Minibinder design against the ribonuclease P protein component of Cyanophyceae

Target sequence: MLPAPHRLRDRRAFQALYQGGQRRSGAGLTLLFQPMPAGCEGIPSQVGLVIGRKVSKSAVKRNRLRRQLREILRPLCPNLKPGYRLLFISKANLLTYRWPELRAEVHRLLQKADLLVSTDVDSTGADSDAKPS

Starting minibinder: SPEAELWARLFLKAMAGEMSPEQQEFQRKHFLKYVREEYREWMKKGGEDMEELHSRMLDAYFVVSDLFEAEKKARQ

The predicted pose of the binder on its target:
Amino acid sequence: MLPAPHRLRDRRAFQALYQGGQRRSGAGLTLLFQPMPAGCEGIPSQVGLVIGRKVSKSAVKRNRLRRQLREILRPLCPNLKPGYRLLFISKANLLTYRWPELRAEVHRLLQKADLLVSTDVDSTGADSDAKPS
Amino acid sequence: SPEAELWARLFLKAMAGEMSPEQQEFQRKHFLKYVREEYREWMKKGGEDMEELHSRMLDAYFVVSDLFEAEKKARQ
């Protein structure tokens, strides 16, 4: 399991995320994300995983995939920008991913969404963080 | 139930970018029926686990997607 502060579980958080979250699509995963309400900028970002039966009808295989995703995400949690809600949603072909491909997919989506704090050098590039483009 | 209808509508809104207009219309017509079935089963298990709910909704989404593709193939 991810550490408790990083688990997305609240009903209203899921509703808000589906209502107005941003989306980044990869070949095997979709990432939905959004900032938490004002005042939550210091709250650890929360992550949820949605793995459907289309990936595999075997509960054993789906649970293995959830464990693999959590093992990828756990060391990344300290590097997630705080104050966000994230939801990873499986596409049908996710079971065909091997460990390096799965890790790369998660990393790519987080980078595309600009959700990692330690992906860039902290020199004069700090002004680029103020540019939501 | 009204909650199931809300979740169905929100889920399809979130997934709109993954669908063609034809797929969106087909999902709009058929998705809620399957969501109601999954929501009922989720409530039997306590109705507390939000990841489980949305995994069940994803399952319903793929069932309807498979029906769409099967009907499209049958027209060929």
């Amino acid at each position: 399991m991810l550490p408790a502060p990083h688990r997305l579980r609240d009903r209203r958080a899921f509703q808000a995320l589906y209502q107005g979250g941003q989306r980044r699509s990869g070949a095997g995963l979709t990432l939905l994300f959004q900032p938490m309400p004002a005042g939550c900028e210091g709250i650890p970002s929360q992550v949820g995983l949605v793995i459907g039966r289309k990936v595999s009808k075997s509960a054993v295989k789906r649970n293995r995939l959830r464990r693999q995703l959590r093992e990828i995400l756990r060391p990344l949690c300290p590097n997630l920008k705080p104050g966000y809600r994230l939801l990873f949603i499986s596409k049908a072909n996710l079971l065909t991913y091997r460990w390096p491909e799965l890790r790369a997919e998660v990393h790519r989506l987080l980078q595309k969404a600009d959700l990692l704090v330690s992906t860039d050098v902290d020199s004069t590039g700090a002004d680029s963080d103020a540019k939501p483009s | 139930s009204p909650e199931a209808e809300l979740w169905a509508r929100l889920f399809l809104k979130a997934m709109a970018g993954e669908m063609s207009p034809e797929q969106q219309e087909f999902q709009r017509k058929h998705f809620l029926k399957y969501v109601r079935e999954e929501y009922r089963e989720w409530m039997k298990k306590g109705g507390e686990d939000m990841e489980e709910l949305h995994s069940r909704m994803l399952d319903a989404y793929f069932v309807v997607s498979d029906l769409f593709e099967a009907e499209k193939k049958a027209r060929q």

Nothing here is measured in a laboratory: all structures and effects on binding are a model's predictions.

1. Q: Is the predicted effect of L58F on the starting design a gain, a loss or no change? A: A large loss. Leu58, in the binder's third helix, rests against the target's Val50, Gly52 and Ile89. With phenylalanine there, the model cannot place the binder reliably. The ring may be too bulky for this nonpolar patch. The starting sequence remains the working design, on which the next replacement is made.

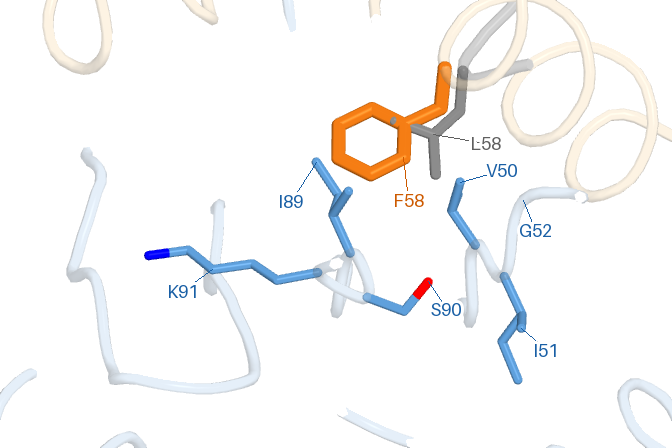
L58F near the target's Val50, Gly52 and Ile89, with the old side chain gray, the new one orange and target residues blue. These views use one predicted model apiece and draw its polar contacts as dashes; the text goes by what most predictions agree on, which may be fewer bonds.

2. Q: Is L67E expected to be good or bad for binding? A: Good. Neither leucine nor glutamate at this third-helix position keeps a steady contact with the target. Elsewhere, binder Glu51 gains a salt bridge to target Arg70, and binder Ser55 a hydrogen bond to the backbone of target Ile51. The benefit seems indirect, perhaps because added negative charge suits a surface rich in arginine and lysine. L67E joins the working design.

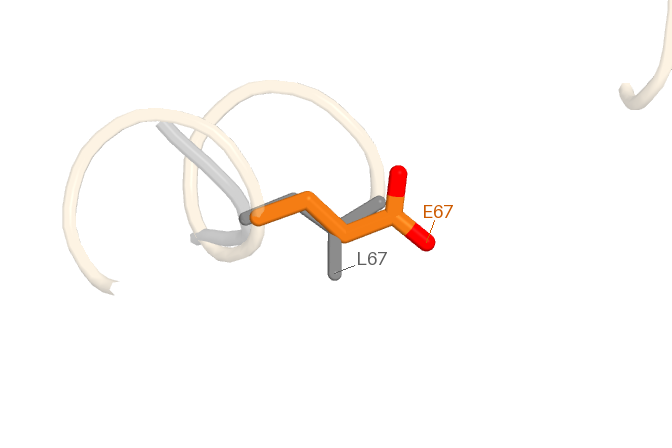
L67E, with no target residue near enough to be drawn.

3. Q: Up, down or flat: where does E51L send predicted binding? A: Flat. Glu51, in the binder's third helix, lies against the target's Gly48 and Leu49, hydrogen-bonds to the Leu49 backbone and pairs with Arg70. Leucine gives up the polar links and sits against Gly48 and Phe14. Nonpolar contact may roughly repay what is lost. The working design keeps Glu51.

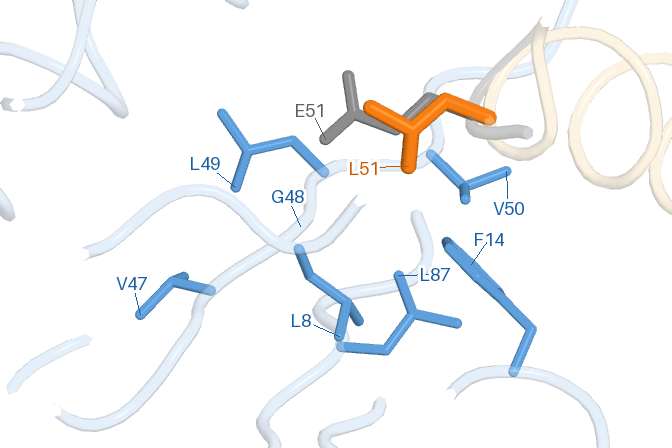
E51L beside the target's Phe14, Gly48 and Leu49.

4. Q: Is the H54Y variant modelled as a poorer binder than the working design? A: Yes, far poorer. His54, in the binder's third helix, nestles among the target's Phe14, Tyr18 and Val50. Tyrosine reaches the same residues, but the first helix suffers: binder Trp7 leaves target Phe14, and binder Lys13 and Glu18 lose hydrogen bonds to the target's Gln19 backbone and Thr30, respectively. The larger ring may wedge that helix out of place. The replacement is dropped.

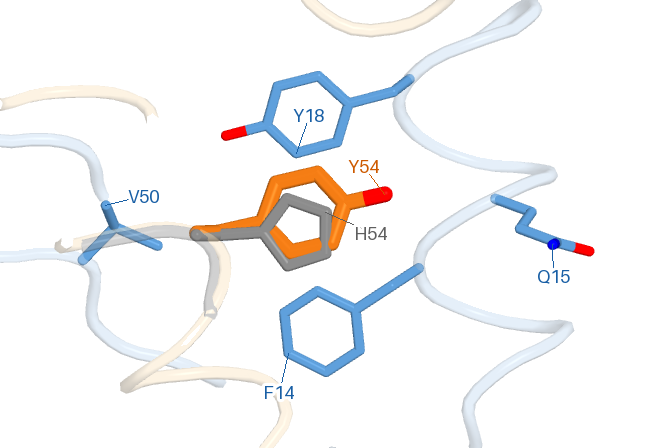
H54Y among the target's Phe14, Tyr18 and Val50.

5. Q: Does H54D compromise predicted binding? A: Yes, severely. With aspartate in place of the binder's histidine, no dependable bound arrangement emerges. A likely reason is the cost of burying a negative charge among the target's Phe14, Tyr18 and Val50, none of which can balance it. His54 stays.

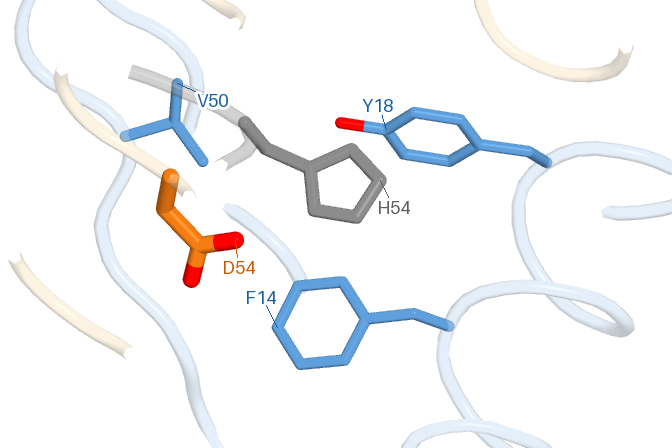
H54D laid onto the earlier design's pose, near the target's Phe14, Tyr18 and Val50.

6. Q: Does the model see a gain, a loss or no change from S55L? A: A large loss. Ser55, in the binder's third helix, hydrogen-bonds to the backbone of target Ile51. Leucine's side chain cannot make that bond, and the model finds no trustworthy position for the variant. A compact polar group seems to suit this close approach to the target's main chain. Ser55 is retained.

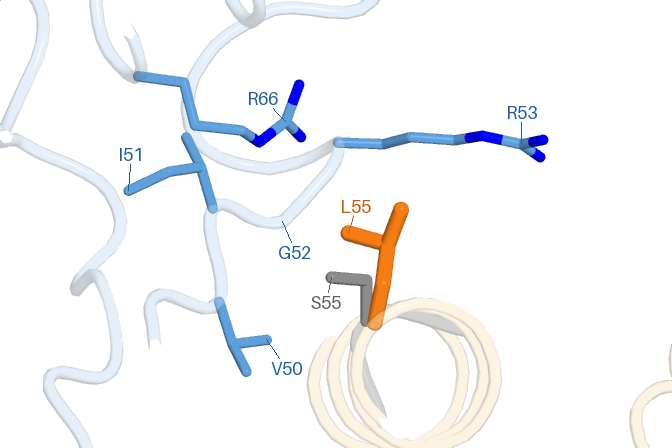
S55L beside the target's Val50, Ile51 and Arg66.

7. Q: Is G17W good or bad for computed binding? A: Bad. Gly17, in the binder's first helix, only grazes target Arg23. Tryptophan lies against both Arg23 and Ser25, but the neighboring binder Glu18 loses its hydrogen bond to Ser25 and its salt bridge to target Lys91. The new ring apparently disturbs polar contacts worth more than the surface it adds. Gly17 stays.

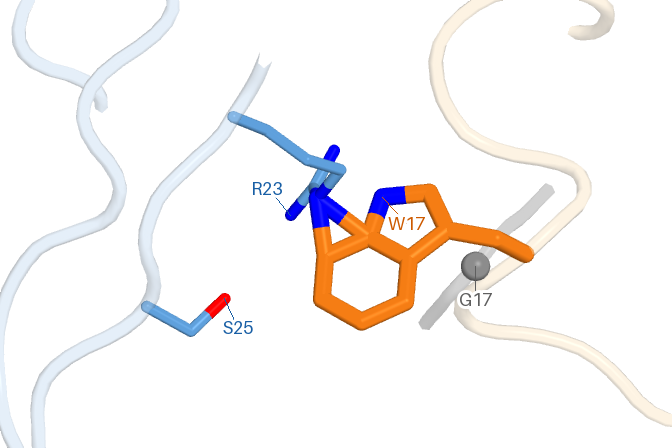
G17W next to the target's Arg23 and Ser25.

8. Q: Does predicted binding go up, go down or stay flat with E51R? A: Down, steeply. Arginine forfeits binder Glu51's contacts with the target's Gly48, Leu49 and Arg70, and brings a positive charge close to target Arg9. Since neutral leucine is tolerated here, repulsion with no nonpolar contact to offset it is a more plausible cause than the missing salt bridge alone. The replacement is discarded.

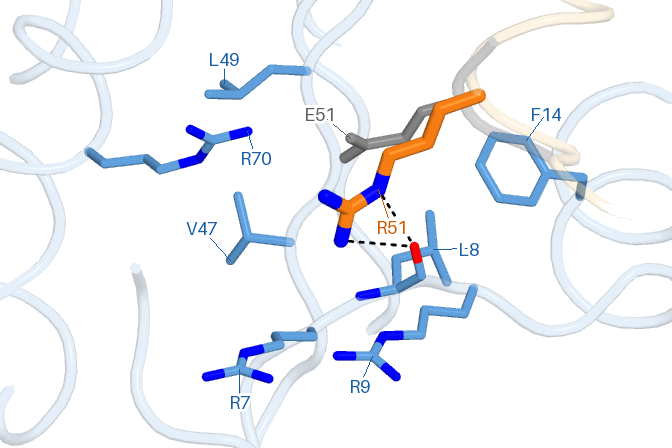
E51R near the target's Arg9, Leu49 and Arg70.

9. Q: With Glu67 now in the working design, is L58F expected to give a poorer binder? A: Yes, much poorer. This time the complex can be modelled. Phenylalanine keeps leucine's contacts with the target's Val50 and Ile89 but loses Gly52. Binder Glu18 also loses its hydrogen bonds to the target's Ser25 and Thr30, and binder Lys13 its bond to the target's Gln19 backbone. This suggests that extra bulk at position 58 unseats the first helix. Leu58 remains.

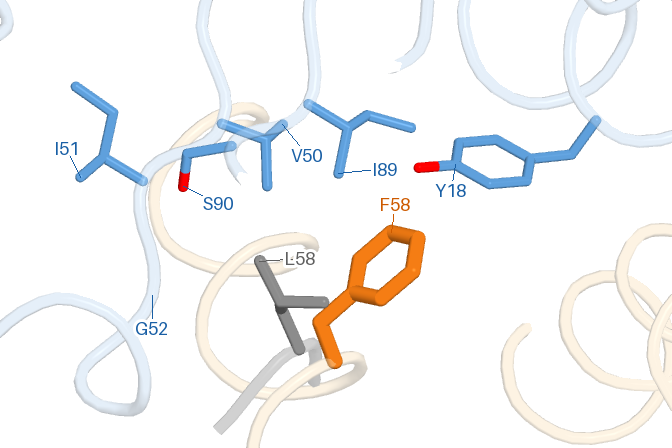
L58F among the target's Val50, Gly52 and Ile89.

10. Q: Do A14G, G47N and D59S together compromise predicted binding? A: No, they improve it. In the binder's first helix, Ala14 rests on target Tyr18, whereas glycine only brushes Tyr18 and Leu32. Loop residue 47 goes from faint contact with target Arg11 to nothing steady. In the third helix, Ser59 keeps aspartate's hydrogen bond to the target's Arg53 backbone but gives up the salt bridge and close packing. Meanwhile binder Met15, Glu52 and Leu58 gain contacts with the target's Ile89, Arg62 and Ser90, respectively, though binder Lys13 loses its bond to the target's Gln19 backbone. Smaller side chains at 14 and 59 may let the helices settle better, but no single replacement can be credited. All three enter the working design.

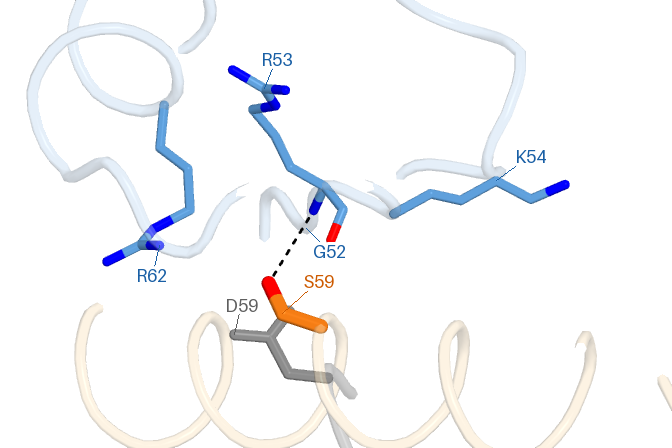
D59S beside the target's Gly52, Arg53 and Lys54.

11. Q: Gain, loss or no change in the prediction for F62I? A: A large loss. Phe62, in the binder's third helix, spreads across the target's loop residues Gly52, Lys91 and Ala92, along with Arg53 and Lys54. Isoleucine reaches only Lys54, and other contacts fall away, including binder Met15 with target Ile89. A broad, flat ring seems necessary to span this surface. Phe62 is kept.

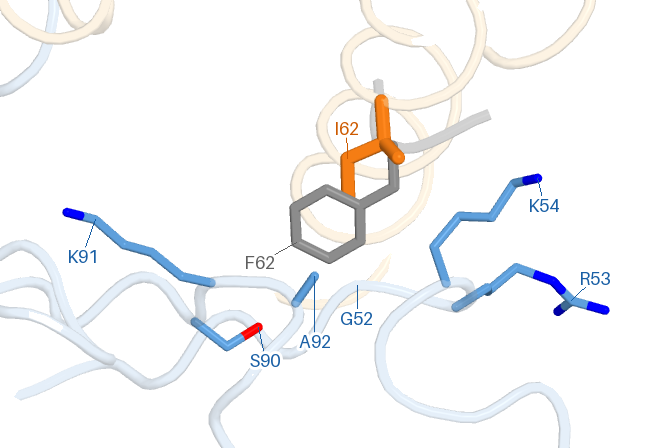
F62I near the target's Gly52, Arg53, Lys54, Lys91 and Ala92.

12. Q: Is the combination of F11V, K13M and G14L predicted to be good or bad for binding? A: Bad. All three lie in the binder's first helix. Val11 still touches target Tyr18, while Met13 loses lysine's contact with target Gln19. Leu14 reaches much further than glycine, meeting the target's Tyr18, Leu32 and Ile89, and its backbone hydrogen-bonds to Arg23. However, binder Trp7, Met15 and Gly17 lose their links to the target's Arg11, Ile89 and Arg23, respectively. Leu14 may be displacing its neighbors, but the three effects cannot be separated. None is adopted.

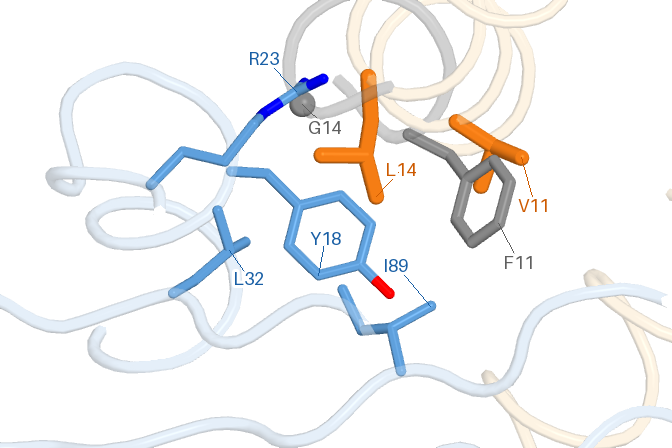
G14L and F11V near the target's Tyr18, Arg23, Leu32 and Ile89.

13. Q: Up, down or flat for modelled binding with F62L? A: Down. Like isoleucine, leucine keeps only target Lys54 from the patch that phenylalanine covers. Binder Glu52 shifts its salt bridge from target Arg62 to Arg53, and binder Arg56 moves close to that same positive residue. The ring's breadth again appears to matter, though the contacts do not clearly explain why leucine costs less than isoleucine. Phe62 stays.

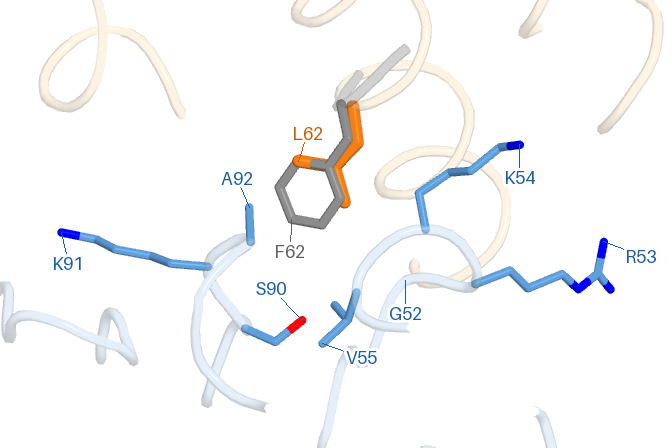
F62L near the target's Arg53, Lys54, Lys91 and Ala92.

14. Q: Is the H54S variant computed to be a poorer binder than the working design? A: No, it is a better one. Serine gives up histidine's packing against the target's Phe14 and Tyr18, yet still hydrogen-bonds to Tyr18 and touches Val50. Binder Trp7 now reaches target Tyr18, binder Glu18 settles against target Arg23, and Glu38 in the second helix pairs with target Arg53. Third-helix links to the target's Arg62, Arg66 and Ser90 lapse. Taken with the tyrosine and aspartate results, this suggests a tight site that prefers a small, uncharged hydrogen-bonding group. H54S joins the working design.

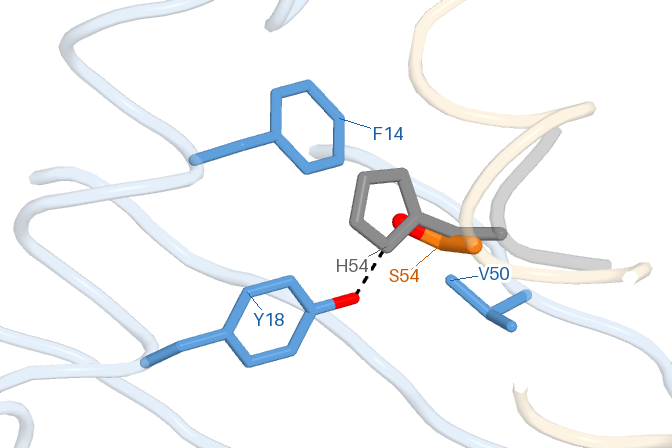
H54S among the target's Phe14, Tyr18 and Val50.

15. Q: Does S55D compromise binding in the model? A: No, it roughly matches the working design. Aspartate preserves serine's hydrogen bond to the target's Ile51 backbone, fits against that residue and adds a salt bridge to target Arg66. The cost of stripping water from the charge may cancel the benefit. Ser55 is retained.

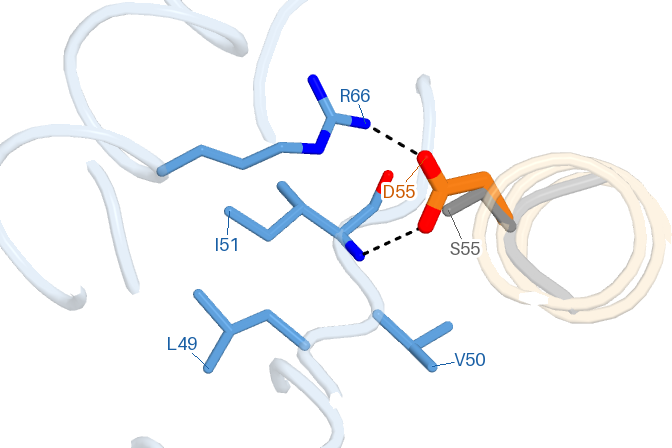
S55D beside the target's Ile51 and Arg66.

16. Q: Is a gain, a loss or no change expected from F11Y, S55N and L58Y together? A: A large loss. Binder Tyr11 keeps the contact with target Tyr18, and Asn55 keeps the bond to the target's Ile51 backbone while touching Val50. Tyr58 loses Ile51 but reaches target Ser90 and hydrogen-bonds to its backbone. Elsewhere, binder Glu18 parts from the target's Thr30 and Lys91, and binder Glu38 from target Arg53. Earlier results make the ring at 58 a suspect, but this step cannot isolate it. All three are dropped.

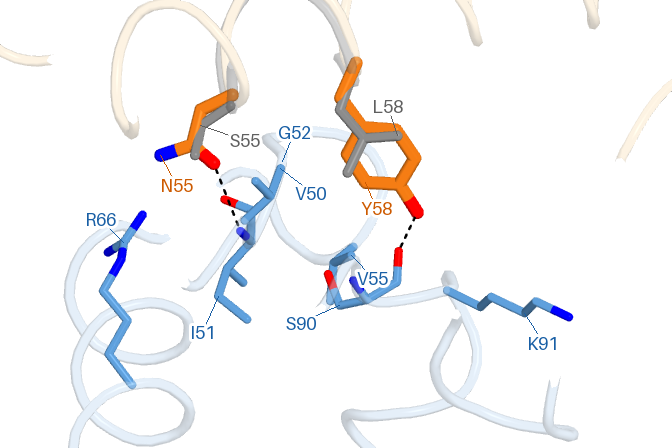
L58Y and S55N near the target's Val50, Ile51, Gly52 and Ser90.

17. Q: Is L58Y alone good or bad for predicted binding? A: Very bad. Tyrosine holds on to the target's Val50 and Ile89 but loses leucine's contacts with Ile51 and Gly52. Binder Gly17 loses its backbone bond to target Arg23, and binder Glu18 its bonds to the target's Ser25 and Thr30. As with phenylalanine, the ring seems to pry the first helix loose, and it could by itself account for the previous step's loss. Leu58 remains.

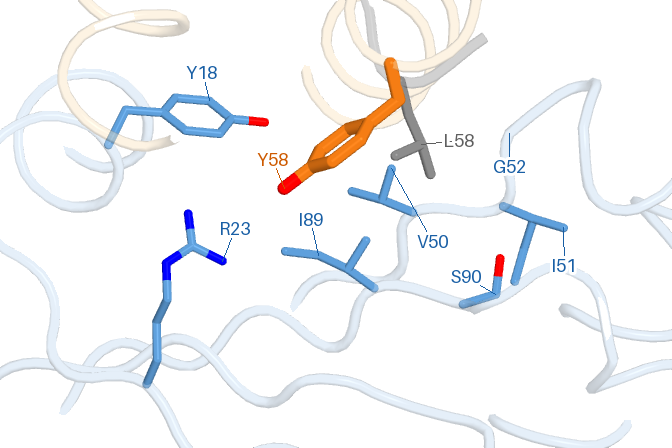
L58Y among the target's Val50, Ile51, Gly52 and Ile89.

18. Q: Do L10S, F11M and R56K together send predicted binding up or down, or leave it flat? A: Far down. In the working design, first-helix Leu10 leans on the target's Gln15 and Gln19, Phe11 meets target Tyr18, and third-helix Arg56 sits near the like-charged target Arg53. The variant cannot be placed with any certainty. Weaker nonpolar contact from the first helix is a plausible cause, and lysine would leave the charge clash unresolved, but blame cannot be assigned individually. None is kept.

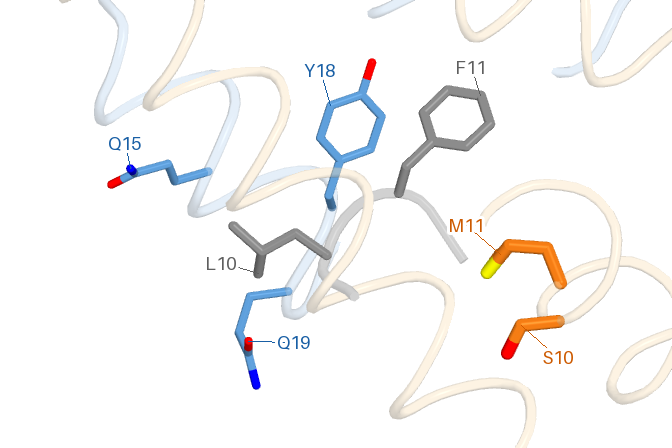
L10S and F11M laid onto the earlier design's pose, near the target's Gln15, Tyr18 and Gln19.

The best design overall comes from step 14 and carries A14G, G47N, H54S, D59S and L67E. It is predicted to bind far better than the starting design, with a confidently modelled interface.

Final sequence: SPEAELWARLFLKGMAGEMSPEQQEFQRKHFLKYVREEYREWMKKGNEDMEELSSRMLSAYFVVSDEFEAEKKARQ

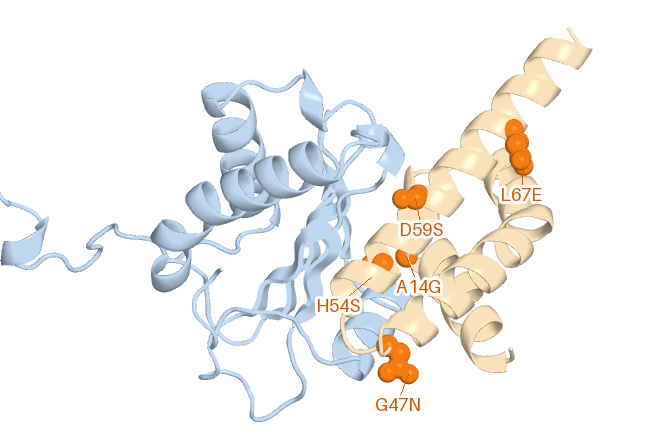
The whole final complex, with the target pale blue, the binder pale orange and the side chains that differ from the start as orange spheres.

Against this target, the predictions favor a close fit by the binder's first and third helices. In the first, Trp7, Leu10 and Phe11 supply large nonpolar side chains to the target helix bearing Phe14, Gln15, Tyr18 and Gln19, though none is tested alone. Binder Glu18 ties into the target's Arg23, Ser25, Thr30 and Lys91, and several poorer variants disturb this network. Small residues at binder positions 14 and 59 are favored only as part of a combined change.

In the third helix, the predictions favor a small, neutral hydrogen-bonding residue at 54 facing target Tyr18, and serine or aspartate at 55 for the target's Ile51 backbone. They favor leucine at 58 against the target's Val50 and Ile89, and phenylalanine at 62 across the target's Lys54 and Lys91. Position 51 accepts glutamate or leucine. Acidic residues suit the basic surroundings, as with binder Glu38, Asp66 and the indirectly acting Glu67, although an added salt bridge does not guarantee a predicted gain.

The changes to avoid, according to the predictions, are aromatic rings at binder position 58, tyrosine or aspartate at 54, leucine at 55, tryptophan at 17, a positive charge at 51, and smaller aliphatic side chains at 62.